The target is an LRR domain containing protein from Cannabaceae.

Target sequence: MLHIGGQIPTFTRLTDEPLKHIKYLPNSTYIHLYQAYDGEQQHFEEDGFQTLKELLLGKLDGLKVVKIDRGALQLLEEFEVEDCLLMQEIPSNIEQLPSLKSLQIKDMPREFMAGLQPNTGSNYSKIKHITSVAIQ

Starting minibinder sequence: QNSVDILYVIVIKHKGKLYLVIVMKQGNLLMVLAVIQDDDGDDDPSPLKIIAAASDEDEDDDEFDVIEELLREAFPDDPEIAELVISLLRRRRR

Modelled complex:
Amino acid sequence: MLHIGGQIPTFTRLTDEPLKHIKYLPNSTYIHLYQAYDGEQQHFEEDGFQTLKELLLGKLDGLKVVKIDRGALQLLEEFEVEDCLLMQEIPSNIEQLPSLKSLQIKDMPREFMAGLQPNTGSNYSKIKHITSVAIQ
Amino acid sequence: QNSVDILYVIVIKHKGKLYLVIVMKQGNLLMVLAVIQDDDGDDDPSPLKIIAAASDEDEDDDEFDVIEELLREAFPDDPEIAELVISLLRRRRR
């Protein structure tokens, strides 16, 4: 019998905020969101997702902003964003993620890519410390 | 002492349906749990259900191979979902 937090989990309207219900699952290590969220903002709340090591956000057609609060994603080692065509900037506070060592960026908008160019990109300083950055 | 580890959480939209797929492990037991919803805005609660499980006791089996087989068992009438999930998980192993 599966009991998480003493109750059987139930889910309502996954399109609105899928991570709202997932954040309380114990020991989540890998989360991949692919074509599954229609909202404009994905918010990783303060101190959330303490065990998460890998996050993939792919083909989220409405996503414009990823907001990362203080203390969230402290063990995140890899972040991948792919084909989120309305997302024009790398997440704020990404430079403050203490465990992040791999950033994978694929098929993102021109403005997003331009902001990450060495020497000319306005957001390059936020990623220059990351060990492995792959931009395609 | 049999803590639960959530190995993978995948949320996918495919052909007008939403799939939450969770691969979890407790001891040697691997489980696939799923919620499947139409994406048309129905507010009815959907429980998370175990839809496939297998024991990974055989030292000759790669754990990931067991997970792939389990995902195919979980979605026998929709092999496209199983293969999409498997492909997402394999991106990390290449």

All structures and changes in binding described here come from computation, not measurement.

## Trial 1: Positions 13, 88 and 89

The binder takes Lys13Gln, Leu88Glu and Leu89Val together. Its first-strand Lys13 packs on target Gln35 and forms a salt bridge with target Asp38, while its helical Leu88 rests on target Tyr34 and Leu89 grazes target His32. Relative to the starting design, the mutations make a poorer predicted binder. No reliable complex emerges. Removing a charge pair or putting a carboxylate against an aromatic ring could be responsible.

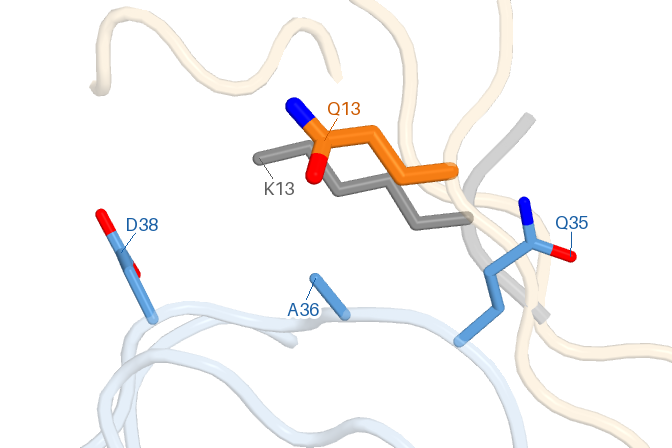
Lys13Gln near target Gln35, Ala36 and Asp38, with the old side chain gray, the new one orange and target residues blue. In every panel, a dashed line is a polar contact in that particular model; the text counts only contacts that most of the models share.

## Trial 2: Position 22

Ile22Thr changes a second-strand binder residue that only brushes target Leu25. Adding it should weaken binding. The binder's placement becomes uncertain, which so faint a contact hardly explains; isoleucine may support the binder's own fold.

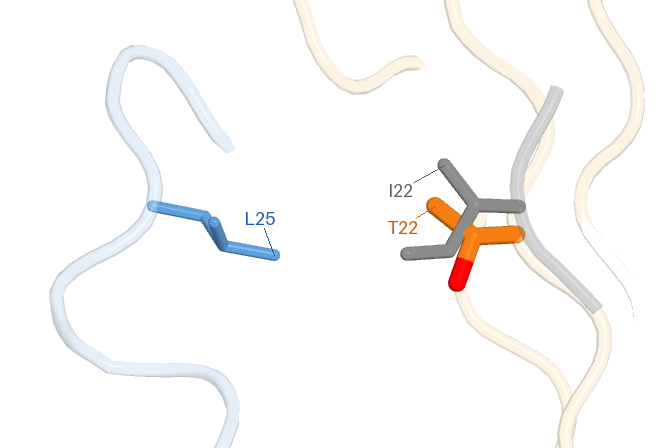
Ile22Thr beside target Leu25.

## Trial 3: Position 45

Pro45Ser alters a binder loop that skims target Thr10, Phe11 and Thr12. The variant is predicted to bind about as well as the starting design and is not kept. Serine still skims Phe11 and Thr12, suggesting that proline's ring contributes little here.

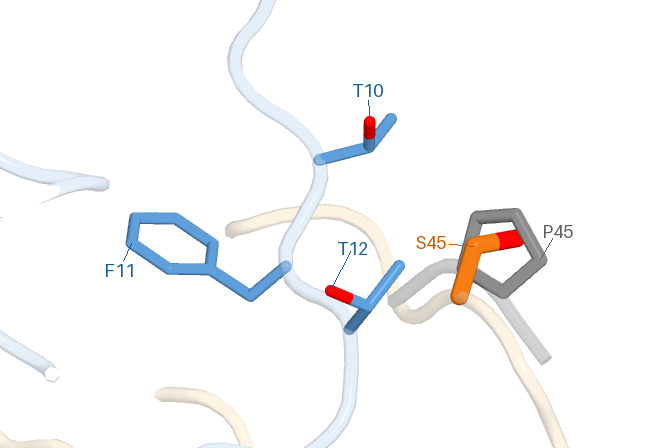
Pro45Ser with target Thr10, Phe11 and Thr12.

## Trial 4: Positions 7 and 9

Leu7Gln and Val9Ile both lie in the binder's first strand. Leu7 lightly touches target Thr29 and Tyr30; Val9 packs on target Ile22 and Ile31, with backbone hydrogen bonds to Tyr30 and His32. The pair makes a better predicted binder and becomes the working design. Gln7 pairs its backbone with target Tyr30, and Ile9 keeps valine's partners. Fuller hydrophobic packing or better strand pairing could explain the gain.

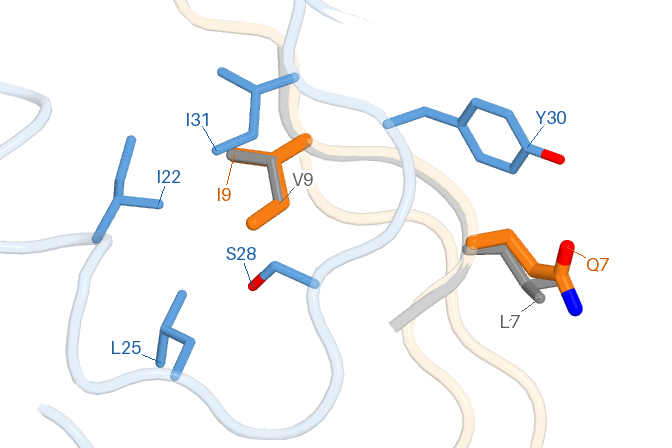
Val9Ile and Leu7Gln with target Ile22, Leu25, Ser28, Tyr30 and Ile31.

## Trial 5: Position 8

Tyr8Phe removes the hydroxyl from a binder ring lying against target Tyr30. It should leave binding about the same, and the working design stands. Phenylalanine packs on the same residue, so the hydroxyl seems dispensable. So does the salt bridge from binder Lys13 to target Asp38, which disappears.

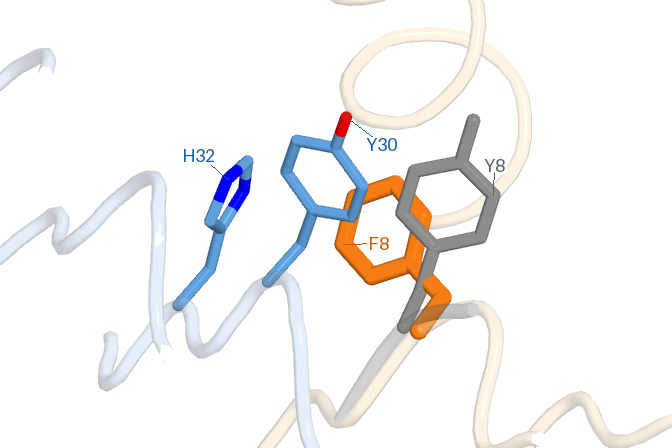
Tyr8Phe with target Tyr30 and His32.

## Trial 6: Position 9

Ile9His replaces the binder side chain that sits on target Ile22 and Ile31. The variant is a weaker predicted binder than the working design. Histidine keeps those contacts and the backbone pairing and adds a hydrogen bond to target Ser28, while binder Leu20 loses target Leu14. The new bond probably cannot repay the cost of placing a polar ring among aliphatic side chains.

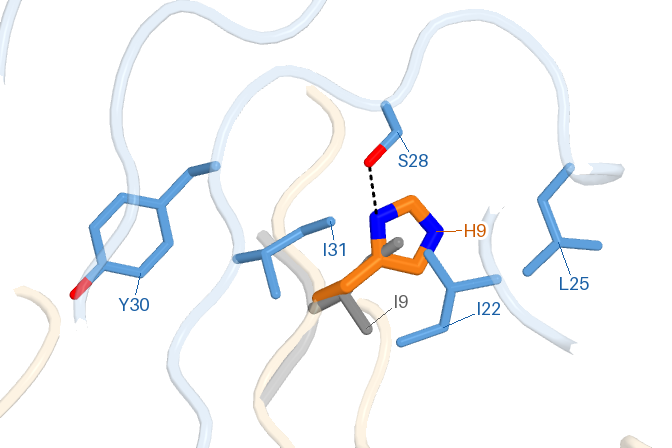
Ile9His with target Ile22, Leu25, Ser28, Tyr30 and Ile31.

## Trial 7: Positions 11 and 48

This trial combines Val11Ile and Leu48Ile. Binder Val11 pairs its backbone with target His32 and Tyr34 and packs on Leu33 and Ala36; binder Leu48, in a loop, packs on and backbone-bonds to target Pro9. The result is a much poorer predicted binder, with no dependable pose. Extra bulk at 11 or branching near the backbone at 48 might disturb the fit.

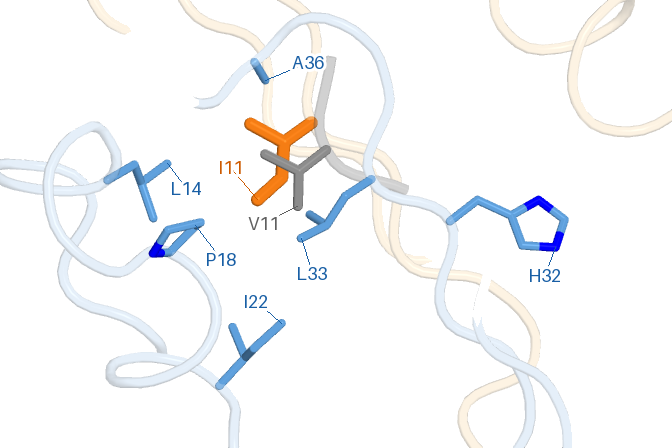
Val11Ile with target Leu14, Pro18, Ile22, His32, Leu33 and Ala36.

## Trial 8: Positions 13, 88 and 92

Lys13Arg, Leu88Val and Arg92Ile come together. Binder Lys13 contacts target Tyr34, Gln35 and Asp38, Leu88 packs on target Tyr34, and Arg92 lies on target Tyr30 while forming a salt bridge with Glu54. Adding the mutations should make binding far weaker. No trustworthy complex is found. Shortening 88 and neutralizing 92 could loosen the binder's C-terminal end, though arginine at 13 may also contribute.

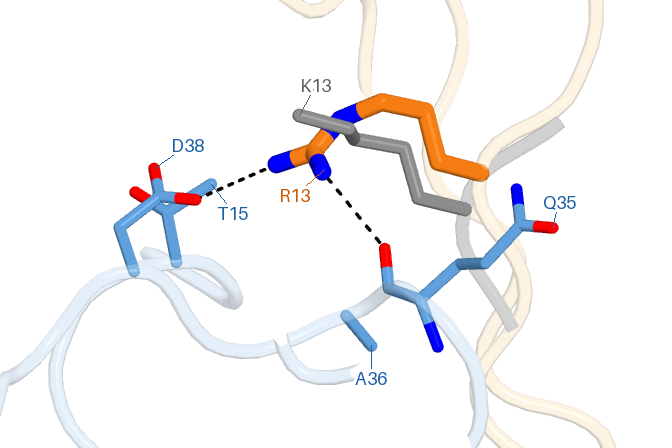
Lys13Arg with target Thr15, Gln35, Ala36 and Asp38.

## Trial 9: Positions 44 and 48

Asp44Ser and Leu48Val share a binder loop, where Asp44 grazes target Phe11 and Thr12 and Leu48 holds target Pro9. The variant is predicted to bind far more weakly than the working design. Its position on the target is unresolved. Both substitutions at 48 branch close to the backbone and accompany large losses, hinting that leucine's shape matters, but neither occurs alone.

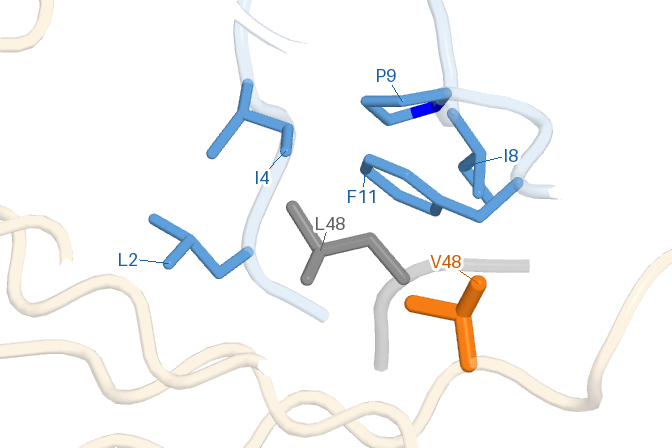
Leu48Val with target Leu2, Ile4, Ile8, Pro9 and Phe11.

## Trial 10: Position 43

Asp43Gly removes a binder loop side chain that packs on target Arg13 and pairs with its charge. The mutation makes a poorer predicted binder. Glycine holds no lasting contact, binder Gln37 loses its Phe11 hydrogen bond and Leu14 packing on the target, and binder Lys13 loses its salt bridge. The aspartate may steady this region, whereas glycine adds flexibility.

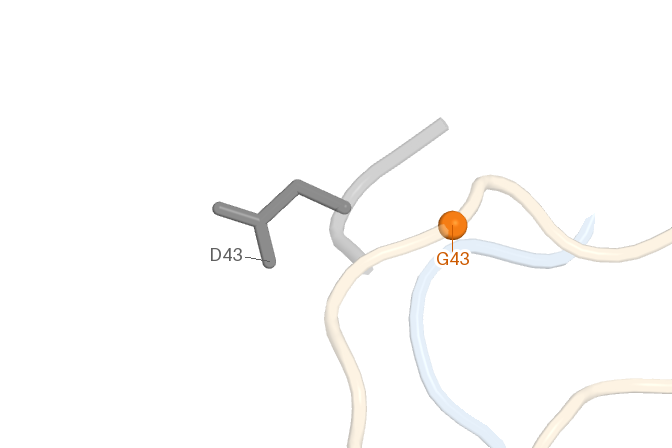
Asp43Gly, with the old binder laid onto the new pose and no target residue close enough to draw.

## Trial 11: Positions 5, 11 and 18

The mutations are Asp5Gly, Val11Ile and Leu18Tyr. Binder Asp5 brushes target Asn27 and Thr29, Val11 packs on target Leu33 and Ala36, and second-strand Leu18 covers target Leu14, Thr15 and Ala36. Together they should tighten binding, and all enter the working design.

Gly5 stays peripheral, Ile11 trades Ala36 for target Pro18, and Tyr18 keeps leucine's partners. Binder Ile12 now packs on target Tyr34. Larger side chains may fill this patch better, though no mutation can take sole credit. Since Ile11 is tolerated here, suspicion for trial 7 shifts toward Leu48Ile.

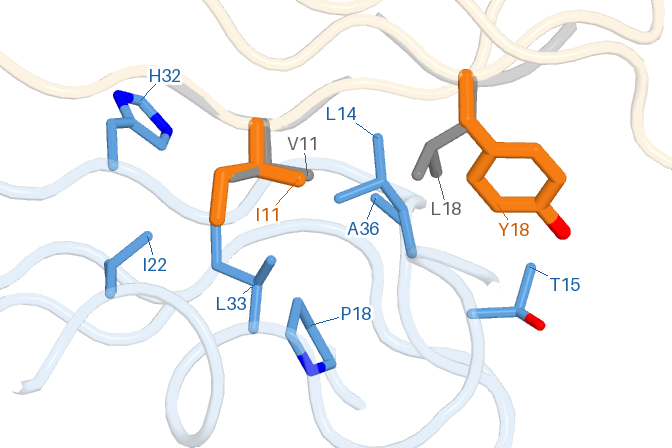
Val11Ile and Leu18Tyr with target Leu14, Thr15, Pro18, Ile22, His32, Leu33 and Ala36.

## Trial 12: Position 12

Ile12Val trims the first-strand binder residue resting on target Tyr34. The variant is a stronger predicted binder and becomes the working design. Valine keeps that contact, binder Leu33 regains target Leu2, and binder Leu88 adds a backbone hydrogen bond to target His32, although binder Arg92 loses its Glu54 salt bridge. The smaller side chain may let its neighbors settle closer.

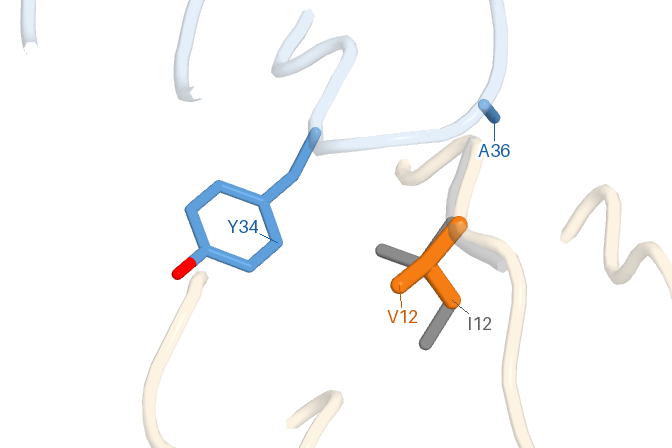
Ile12Val with target Tyr34 and Ala36.

## Trial 13: Positions 12, 55 and 89

Val12Pro is joined by Ser55Ile and Leu89Val. Binder Val12 packs on target Tyr34, Leu89 on target Tyr30, and fourth-strand Ser55 has no persistent partner. These mutations make a much poorer predicted binder, which cannot be placed with confidence. Proline lacks an amide hydrogen and distorts strands, making it a likely culprit, but the other mutations may share the blame.

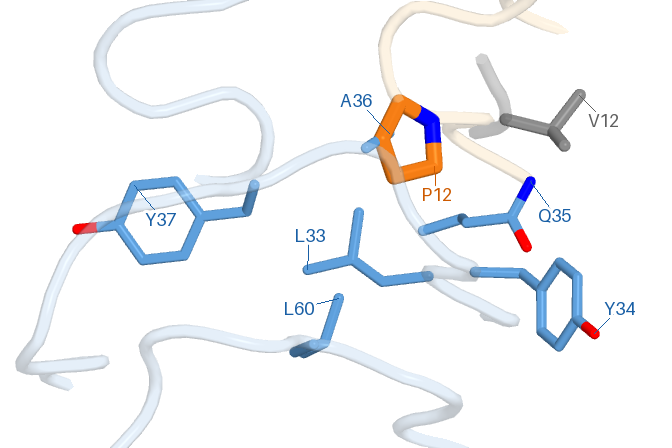
Val12Pro, with the variant laid onto the earlier design's pose, near target Leu33, Tyr34, Gln35, Ala36, Tyr37 and Leu60.

## Trial 14: Position 8

Tyr8Arg puts a long, charged side chain where the binder's ring meets target Tyr30. Adding it should make binding tighter, and it joins the working design. Arginine still packs on Tyr30, and binder Arg92 recovers its salt bridge with target Glu54. A cation–π interaction, available to neither tyrosine nor phenylalanine, could explain the advantage.

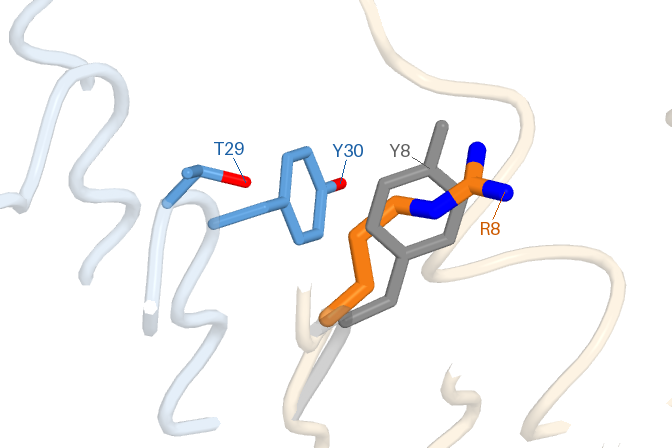
Tyr8Arg with target Thr29 and Tyr30.

## Trial 15: Positions 6 and 8

Ile6Gly and Arg8Phe replace binder residues that pack on target Thr29 and Tyr30, respectively. The variant is a far weaker predicted binder than the working design. Phe8 retains Tyr30, but Gly6 only grazes the target. Binder Gln7 and Ile9 gain contacts, while Val4 loses its hydrogen bond to target Asn27, and Leu88 and Leu89 let go of Tyr30. Giving up arginine probably costs something, and glycine may also fray the strand.

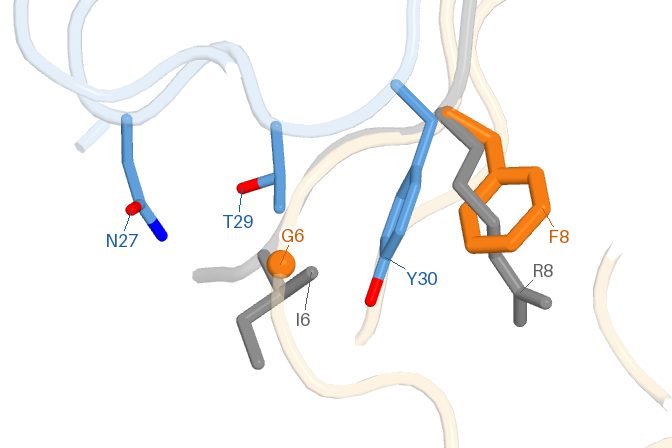
Arg8Phe and Ile6Gly with target Asn27, Thr29 and Tyr30.

## Trial 16: Positions 33 and 35

Leu33Thr and Val35Leu sit in the binder's third strand, where Leu33 packs on target Leu2 and Val35 on target Phe11. The pair makes a poorer predicted binder. Thr33 merely brushes target Ile4, Leu35 keeps Phe11, and binder Gln37 loses its hydrogen bond to the Phe11 backbone. New salt bridges from binder Arg91 to target Glu80 and Glu82 apparently cannot offset the disturbed hydrophobic patch.

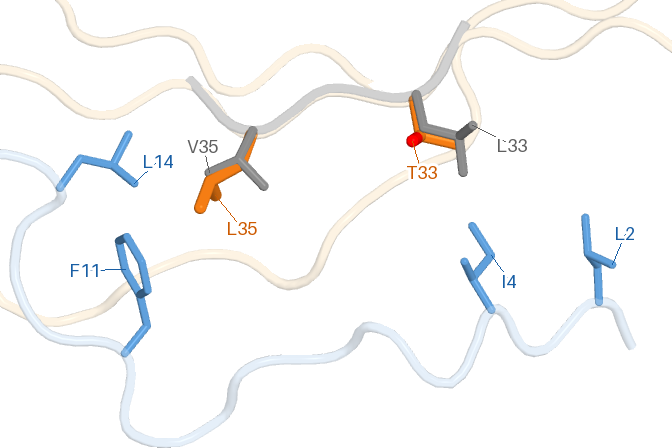
Val35Leu and Leu33Thr with target Leu2, Ile4, Phe11 and Leu14.

## Trial 17: Positions 7, 26 and 47

This trial applies Gln7Asn, Gln26Val and Pro47Asn. Binder Gln7 hydrogen-bonds to the backbone of target Pro26, Asn27 and Thr29; Gln26 grazes target His3, and Pro47 skims target Pro9 and Thr10. The mutations should weaken binding. Asn7 keeps glutamine's bonds and adds packing, Val26 loses touch, and Asn47 bonds to target Thr10. These contacts do not explain the decline.

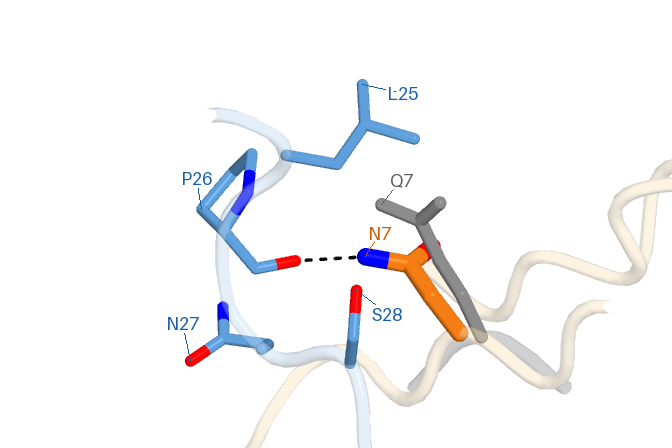
Gln7Asn with target Leu25, Pro26, Asn27 and Ser28.

## What the target wants

The best design comes from trial 14 and carries Asp5Gly, Leu7Gln, Tyr8Arg, Val9Ile, Val11Ile, Ile12Val and Leu18Tyr. It is predicted to bind far better than the starting design, with a confidently modelled interface.

Final sequence: QNSVGIQRIIIVKHKGKYYLVIVMKQGNLLMVLAVIQDDDGDDDPSPLKIIAAASDEDEDDDEFDVIEELLREAFPDDPEIAELVISLLRRRRR

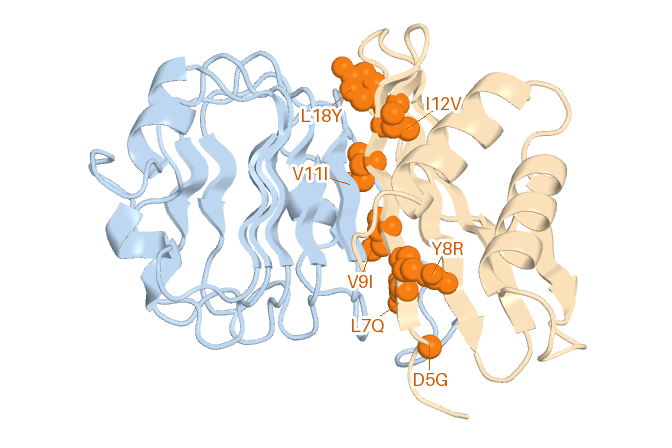
The final complex, with the target pale blue, the binder pale orange and side chains that differ from the start as orange spheres.

The predictions favor a binder whose first strand pairs with the target backbone from Asn27 to Tyr34. Along that strand, they favor aliphatic side chains at 9 and 11 against target Ile22, Ile31, Pro18 and Leu33, arginine at 8 against Tyr30, and a compact valine at 12 against Tyr34. Isoleucine at 6 and glutamine at 7 hold the strand's start.

The preferred design also covers the target's N-terminal stretch with binder Tyr18, Leu20, Leu33, Val35, Leu48 and Ile50, while Gln37 bonds to its backbone. Binder Leu88 and Leu89 rest on target Tyr30, His32 and Tyr34, and Arg92 pairs with Glu54.

The predictions disfavor histidine at binder position 9, threonine at 22 and glycine at 43. On weaker evidence from combined mutations, they also argue against glycine or proline in the pairing strand, isoleucine or valine at 48, threonine at 33, and replacing the leucines at 88 and 89. Extra hydrogen bonds or salt bridges do not by themselves ensure tighter predicted binding.